Substitutions in a minibinder against 2-hydroxychromene-2-carboxylate isomerase

The starting design is a helical minibinder of 90 residues with no reliably predicted way of sitting on its target, 2-hydroxychromene-2-carboxylate isomerase from Rhodobacterales. All structures and binding effects here are model predictions, so experiments might show something different.

Target: MSRLDFYLSPISPYSYLALPGLRALAEAQALDVVWKPLDLVALFRRTGGIPLGQRPQARQDYLLADIARQAKRLGLPIHAQPAHFPTNAAPASYAIIAAQKAVQKAGHQTGSGDMFALVEAVLAACWAEEKNIAEDAVVKAALAAAGFDPGLADSGLFTGAEIYGRNLEEAVQAGVFGVPSFVTEDGALFWGQDRLDDLADHLAGLQAGLPEGAG

Starting binder: SNEKLFELLLQLLEEFDKEIQNALDGDDDDDDDDRGRLEDISFRIEDLEEGAENAPRNPSDLKYLVVAFYAIIIQFLFFLEDDDDDDDNQ

Predicted structure:
């Protein structure tokens, strides 16, 4: 099972749009997805990125149109300008981290919560349901819907904050400069929900490998 | 009150930032890994100060700010511990 590091932010619409394709790819190639939410504003500061609100109006307008276009192609419900955006992504990010750590501690046992369901619920809460993911109740509902103890939103706060900062450091060292980003075991970086086909081709190439004893 | 607690938090963040800046002023070597680690901490504390200044004054937002500050303090304490061990510098 190949490890795939997925860098994301709950307040990234393209992180939301990437989820159906990532789920299909993870299932098809038996990927072990490692969920790495990070502070996107801090990432931009470290890598010279420009936050959306500071970009020229034409680029902002294009983004809104493209988000709607991609959601329609994918059959995903979306509000390109949801009611509670921008919002504090840290609470939901800490909960994702805490849930992942709980799954890892349990040795990925059957009956532990479902990480894909959790991340999908969190991002849909923001982008499809116009909920404020900074609110404890919203985060706890997403945990419960994914089969996790809602209390992880409280008990996992300090570990979540520590790993959230560590995810940023790892992202910068891996050359990540935006989200969604996918980093393979061999260090290849793919940025954007529109790179999932390229990622799939790369992963298939790794599985095929070079023949031993080349004849 | 929540307003007074936020004012205290901002004061603590400002004082911690001063300590980070003092440590950066004492490390002139741009190739030093210690400087890179301090710069990372400096970025995180500056982001947290901005967040605290702009946050709604309620207990939930205060909680998340305090937890974030805790994580930065722990990162800095580990930095100080490693620096005091006289690492095999380059």
């Amino acid at each position: 099972m190949s490890r795939l590091d997925f860098y994301l932010s709950p307040i990234s619409p393209y992180s939301y749009l990437a989820l159906p394709g990532l789920r299909a790819l993870a299932e098809a190639q038996a990927l072990d997805v490692v969920w790495k939410p990070l502070d996107l504003v801090a990432l931009f500061r470290r890598t010279g990125g420009i936050p959306l609100g500071q970009r020229p109006q034409a680029r902002q307008d294009y983004l809104l149109a493209d988000i709607a276009r991609q959601a329609k192609r994918l059959g995903l419900p979306i509000h390109a300008q949801p009611a509670h955006f921008p919002t504090n992504a840290a609470p939901a990010s800490y909960a994702i981290i805490a849930a992942q750590k709980a799954v890892q501690k349990a040795g990925h046992q059957t009956g532990s919560g479902d990480m894909f369901a959790l991340v999908e619920a969190v991002l849909a809460a923001c982008w499809a349901e116009e909920k404020n993911i900074a609110e404890d109740a919203v985060v706890k509902a997403a945990l419960a819907a994914a089969g996790f103890d809602p209390g992880l939103a409280d008990s996992g706060l300090f570990t979540g904050a520590e790993i959230y900062g560590r995810n940023l450091e790892e992202a910068v060292q891996a050359g990540v400069f935006g989200v969604p980003s996918f980093v393979t075991e061999d260090g290849a970086l793919f940025w954007g929900q529109d790179r999932l086909d390229d990622l799939a081709d790369h992963l298939a190439g790794l599985q095929a490998g070079l023949p031993e004893g080349a004849g | 009150s929540n307003e007074k607690l936020f004012e205290l938090l901002l004061q603590l963040l400002e004082e911690f930032d001063k300590e980070i800046q003092n440590a950066l002023d004492g490390d002139d070597d741009d190739d030093d890994d210690d400087r890179g680690r301090l710069e990372d901490i400096s970025f995180r504390i500056e982001d947290l100060e901005e967040g605290a200044e702009n946050a709604p004054r309620n207990p939930s937002d205060l909680k998340y700010l305090v937890v974030a500050f805790y994580a930065i303090i722990i990162q800095f304490l580990f930095f100080l511990e490693d620096d005091d061990d006289d690492d095999d510098n380059q």

Each mutant is built on the best design so far and compared with it. Substitutions are always in the binder, and target residues are identified as such.

1. Val67Ile lengthens a branched side chain in helix 3, where the valine has no dependable contacts. The substitution is predicted to destabilize the complex and is dropped. The mutant also lacks a settled position, so contacts cannot explain the result.

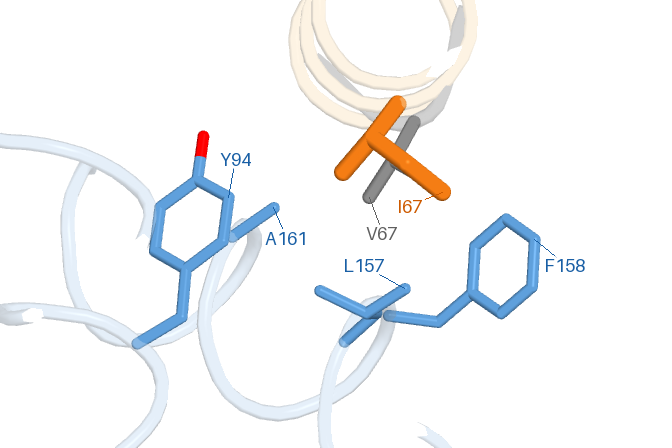
Val67Ile near target Tyr94, Leu157, Phe158 and Ala161, with the old side chain gray, the new one orange and target residues blue. The close-ups each come from a single predicted structure, whose polar contacts are dashed; only those that persist from model to model count as bonds in the text.

2. Phe43Gln, Arg44Ile and Asp47Trp alter one face of helix 2, where none of the old residues has an assignable partner. Together they are predicted to destabilize the complex, and the starting design stays. Placement remains uncertain, and no single substitution can be blamed.

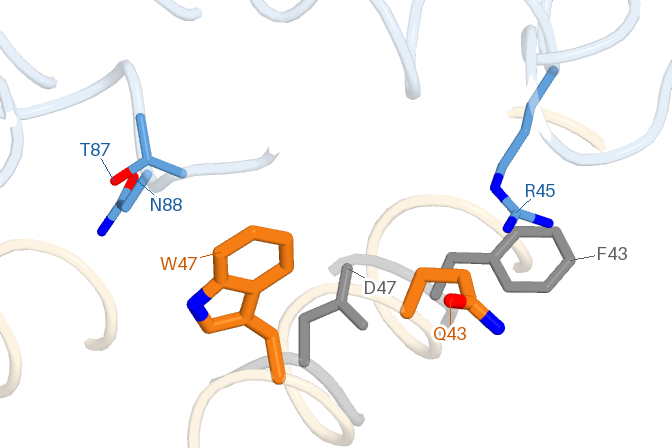
Asp47Trp and Phe43Gln near target Arg45, Thr87 and Asn88, with the old binder laid onto the new pose.

3. Tyr70Phe removes the hydroxyl from a helix 3 ring whose contacts are undefined. The prediction is a less stable complex, so tyrosine remains. There is again no trustworthy arrangement from which to infer a reason.

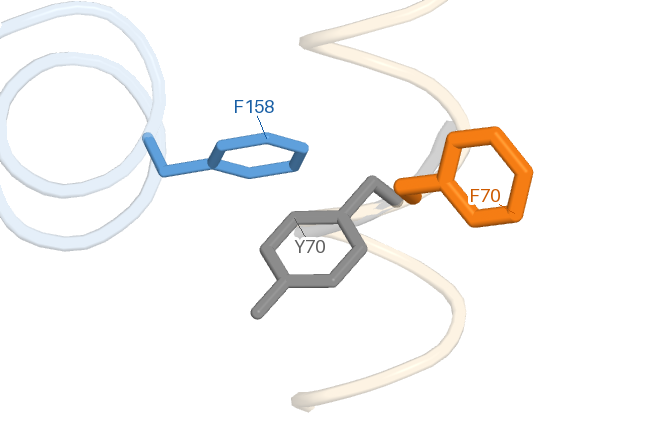
Tyr70Phe beside target Phe158.

4. Phe43Glu, Ala71Thr and Glu81Ala add an acid to helix 2, add a small polar side chain to helix 3 and remove an acid farther along it. The old residues have no established target contacts. This combination is predicted to destabilize the complex and is set aside, with the binder still not reliably docked.

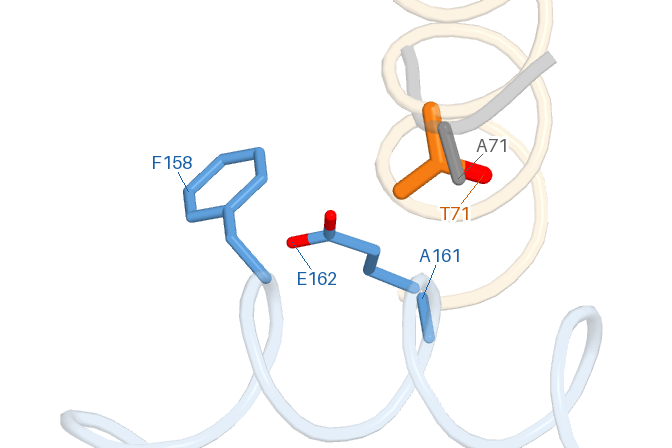
Ala71Thr with target Phe158, Ala161 and Glu162.

5. Val67Ala trims the helix 3 valine, still without a defined partner, to a methyl group. It is predicted to stabilize the complex greatly and becomes the best design so far. The binder now takes a definite position, with Ala67 against target Leu157 and Phe158. Since isoleucine does worse than valine and alanine much better, the likely explanation is that helix 3 needs a small residue here to approach this hydrophobic patch.

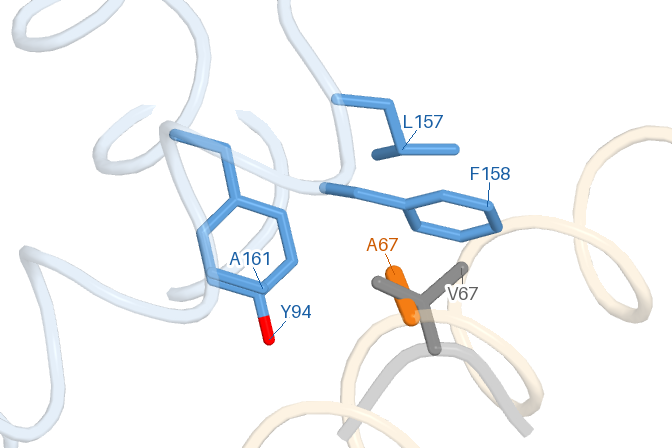
Val67Ala among target Tyr94, Leu157, Phe158 and Ala161.

6. Lys63Asn puts a short, neutral amide in helix 3. The lysine forms salt bridges with target Asp136 and Asp154 and lies against target Leu157, although the like charge of target Lys140 is nearby. A large destabilization is predicted, and lysine stays. Asn63 only grazes Leu157, both salt bridges vanish, and binder Tyr64 loses its packing against Asp136. Reaching two acids apparently outweighs any repulsion from Lys140.

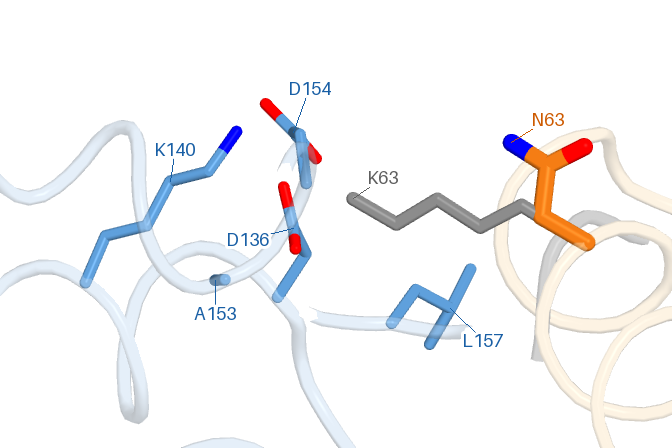
Lys63Asn with target Asp136, Lys140, Ala153, Asp154 and Leu157.

7. Phe43Glu and Ala71Thr replace residues resting on target Arg45 and Ala161, respectively. The pair is predicted to stabilize the complex and is carried forward. Glu43 still lies against Arg45, while Thr71 hydrogen bonds to the backbone of Ala161. Binder Arg44 gains a salt bridge to target Asp39 but also nears the positive Arg45, and binder Ala67 trades target Phe158 for target Tyr94.

The new polar bonds plausibly help, though neither substitution is tested alone. Both also appear in mutant 4, which has Val67 and Glu81Ala, so their value may depend on helix 3 already being seated.

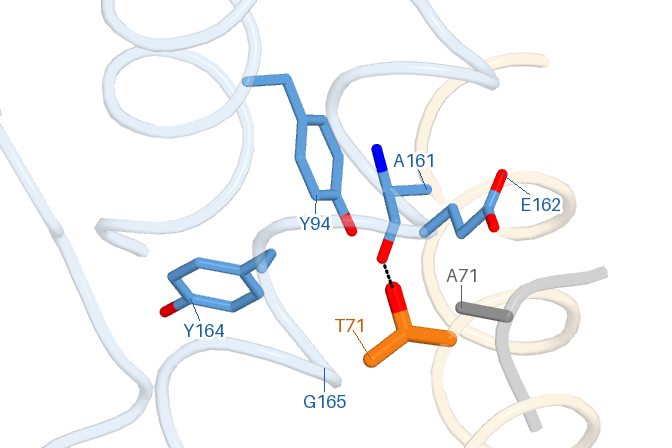
Ala71Thr with target Tyr94, Ala161, Glu162, Tyr164 and Gly165.

8. Asp47Ile and Gln75Glu change an aspartate that pairs with target Arg45 and a glutamine that touches target Gly165 and hydrogen bonds to its backbone. Predicted stability is about the same, and neither is kept. Ile47 has no lasting contact, and Glu75 touches Gly165 without the hydrogen bond. Binder Asp82 also approaches the like charge of target Glu169. New packing, of binder Tyr70 on target Ala161 and binder Ile74 on Gly165, may offset these costs.

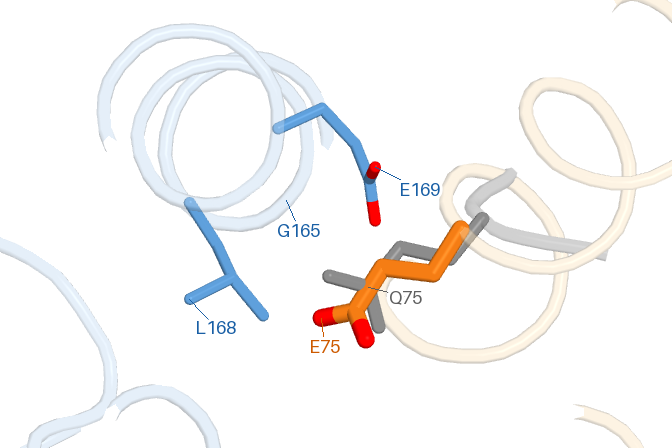
Gln75Glu near target Gly165, Leu168 and Glu169.

9. Leu12Ala, Ala68Gly and Ile74Leu come together. Leu12 in helix 1 has no persistent target contact, the Ala68 backbone hydrogen bonds to target Tyr94, and Ile74 rests on target Glu162. The mutant is predicted to destabilize the complex severely and is discarded. Leu74 keeps its contact, but Gly68 only brushes Tyr94, and binder Thr71 and Gln75 lose their hydrogen bonds to the target backbone. Glycine might loosen helix 3, or losing Leu12 might weaken the binder's core, but the effects cannot be separated here.

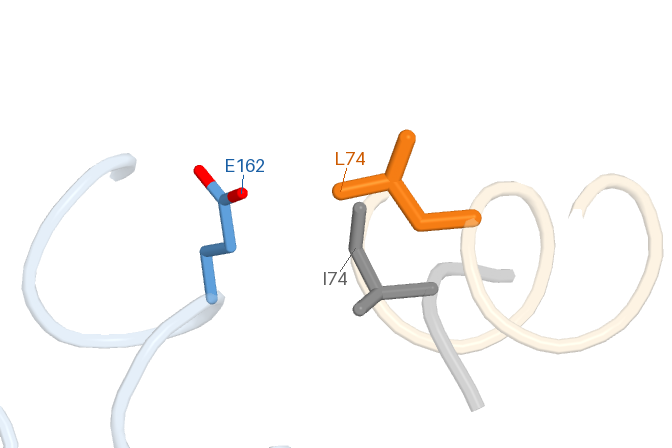
Ile74Leu beside target Glu162.

10. Asp17Lys reverses a helix 1 charge that has no steady partner on the target, and Phe78Trp enlarges a helix 3 ring lying on target Arg166. A more stable complex is predicted, so both are retained. Trp78 spans target Glu162, Gly165 and Arg166, while Lys17 stays uninvolved. Binder Arg37 and Asp40 gain packing on target Arg46 and Ala42, respectively, and binder Ile74 slips from Glu162. The broader indole is the likelier contributor, although it is not tested separately.

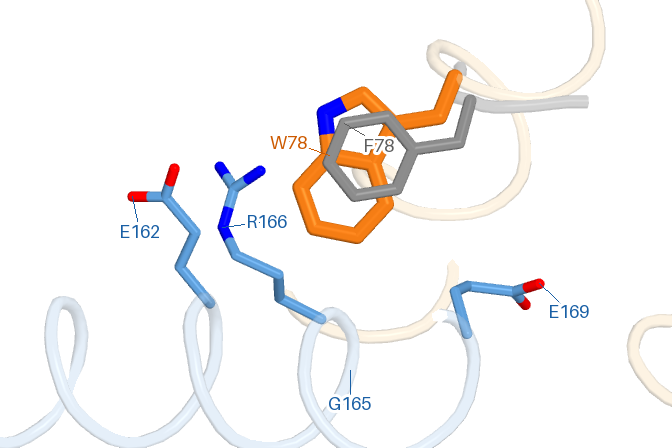
Phe78Trp with target Glu162, Gly165, Arg166 and Glu169.

11. Lys4Glu in helix 1 and Leu77Lys in helix 3 replace residues that do not regularly touch the target. They leave predicted stability essentially unchanged and are not adopted. Neither new side chain engages the target, which probably explains the indifference.

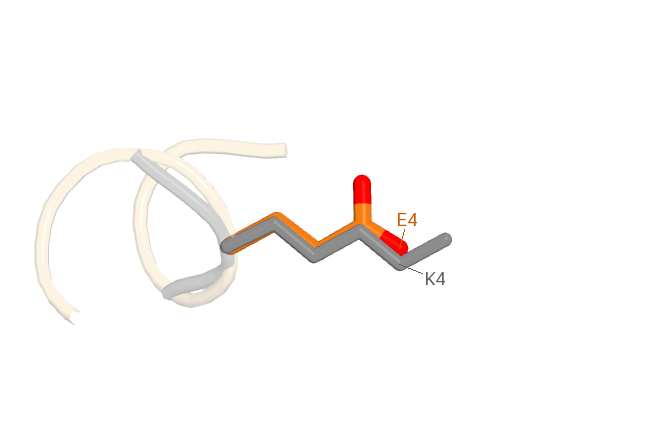
Lys4Glu, with no target residue close enough to draw.

12. Gly36Ile and Gly51Asp in helix 2 accompany Ile74Met. Gly36 just reaches target Arg46, Gly51 has no regular partner, and Ile74 now only skims target Glu162. These three are predicted to stabilize the complex and enter the best design so far. Ile36 packs against Arg46, Met74 against Glu162, and binder Arg44 against target Ala42, while Asp51 makes no lasting contact. Fuller packing and a helix stiffened by losing two glycines are both reasonable explanations.

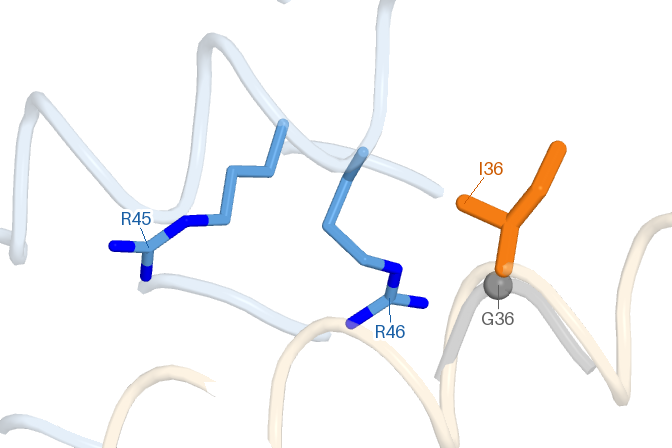
Gly36Ile near target Arg45 and Arg46.

13. Tyr64Phe removes a hydroxyl, and Ala67Arg introduces a long, charged side chain. Tyr64 contacts target Pro91, Tyr94, Asp136 and Leu157 and hydrogen bonds to Asp136, while Ala67 sits against Tyr94 and Leu157. The pair is predicted to destabilize the complex strongly and is rejected. The binder no longer has a dependable position. Crowding by arginine would fit the earlier results at position 67, but the missing hydrogen bond may also matter.

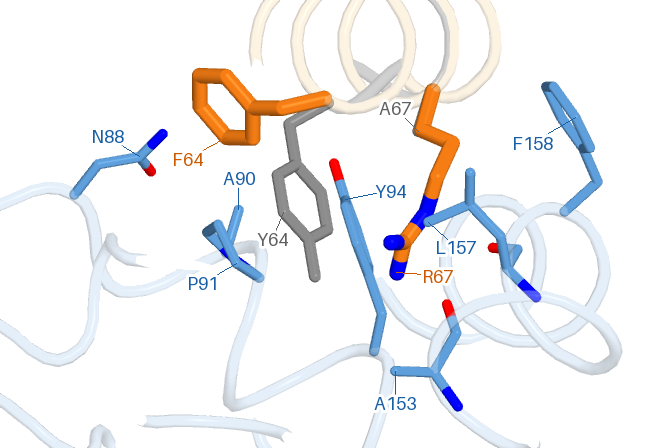
Tyr64Phe and Ala67Arg laid onto the earlier design's pose, near target residues including Pro91, Tyr94, Leu157 and Phe158.

14. Gln11Glu adds a negative charge at a helix 1 position with no consistent target contact. The complex is predicted to be about as stable as before, and glutamine stays. Glu11 likewise finds no partner.

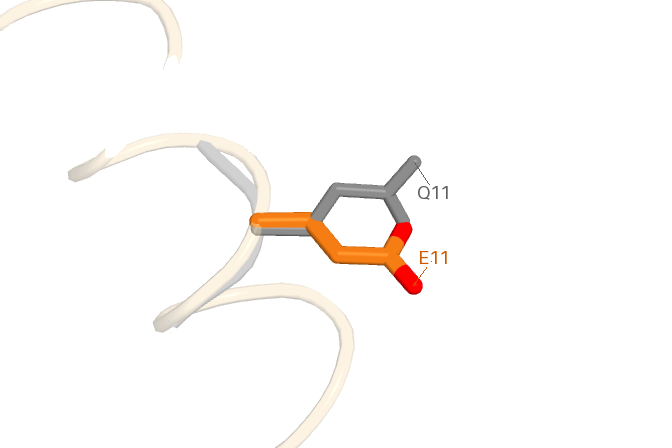
Gln11Glu, with no target residue within drawing range.

15. Asp29Lys reverses a charge in an acidic loop, where the aspartate does not hold on to the target. No appreciable change in stability is predicted, so it is left out. The lysine makes no steady contact either, suggesting that this charge matters little.

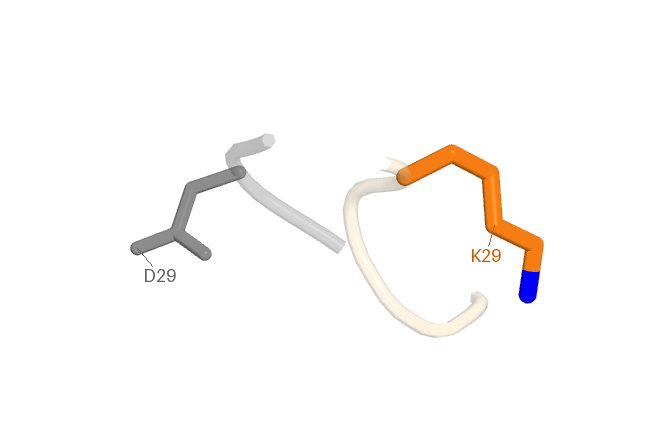
Asp29Lys, with the old binder laid onto the new pose and no target residue near enough to show.

16. Asp32Ile replaces a helix 2 residue outside the interface, and Ala68Gly changes the alanine whose backbone bonds to target Tyr94. Predicted stability holds roughly level, and neither is kept. Ile32 gains no partner, and Gly68 again only brushes Tyr94. This suggests that glycine alone does not account for the large loss in mutant 9, although the backgrounds differ.

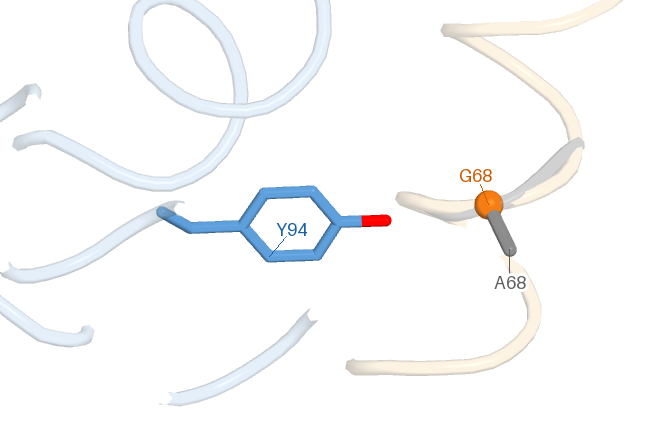
Ala68Gly beside target Tyr94.

The best design overall is mutant 12, predicted to form a far more stable complex than the start. It carries Asp17Lys, Gly36Ile, Phe43Glu, Gly51Asp, Val67Ala, Ala71Thr, Ile74Met and Phe78Trp.

Final binder: SNEKLFELLLQLLEEFKKEIQNALDGDDDDDDDDRIRLEDISERIEDLEEDAENAPRNPSDLKYLVAAFYTIIMQFLWFLEDDDDDDDNQ

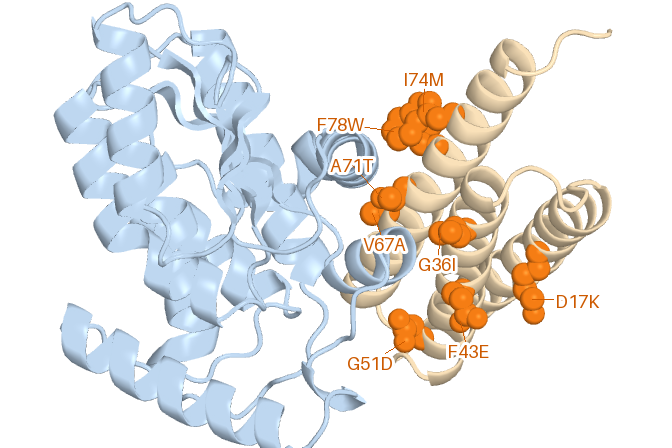
The final complex, with the target pale blue, the binder pale orange and side chains that differ from the start as orange spheres.

For this target, the predictions favor a closely seated helix 3. The clearest preferences are a small side chain at binder position 67, against target Tyr94 and Leu157, and a long, positive one at 63, reaching target Asp136 and Asp154. With less certainty, since they are tested in combinations, the predictions favor tyrosine at 64 bonding to target Asp136, threonine at 71 bonding to the backbone of target Ala161, and methionine at 74 with tryptophan at 78 covering target Glu162, Gly165 and Arg166.

On helix 2, the favored design has a hydrophobic residue at 36 against target Arg46 and acids at 40, 43 and 47 around target Arg45, though the salt bridge from 47 appears replaceable. The main things to avoid are bulk at 67, a short neutral residue at 63, and the combination of Leu12Ala, Ala68Gly and Ile74Leu. Charge changes away from the interface offer little predicted gain by themselves.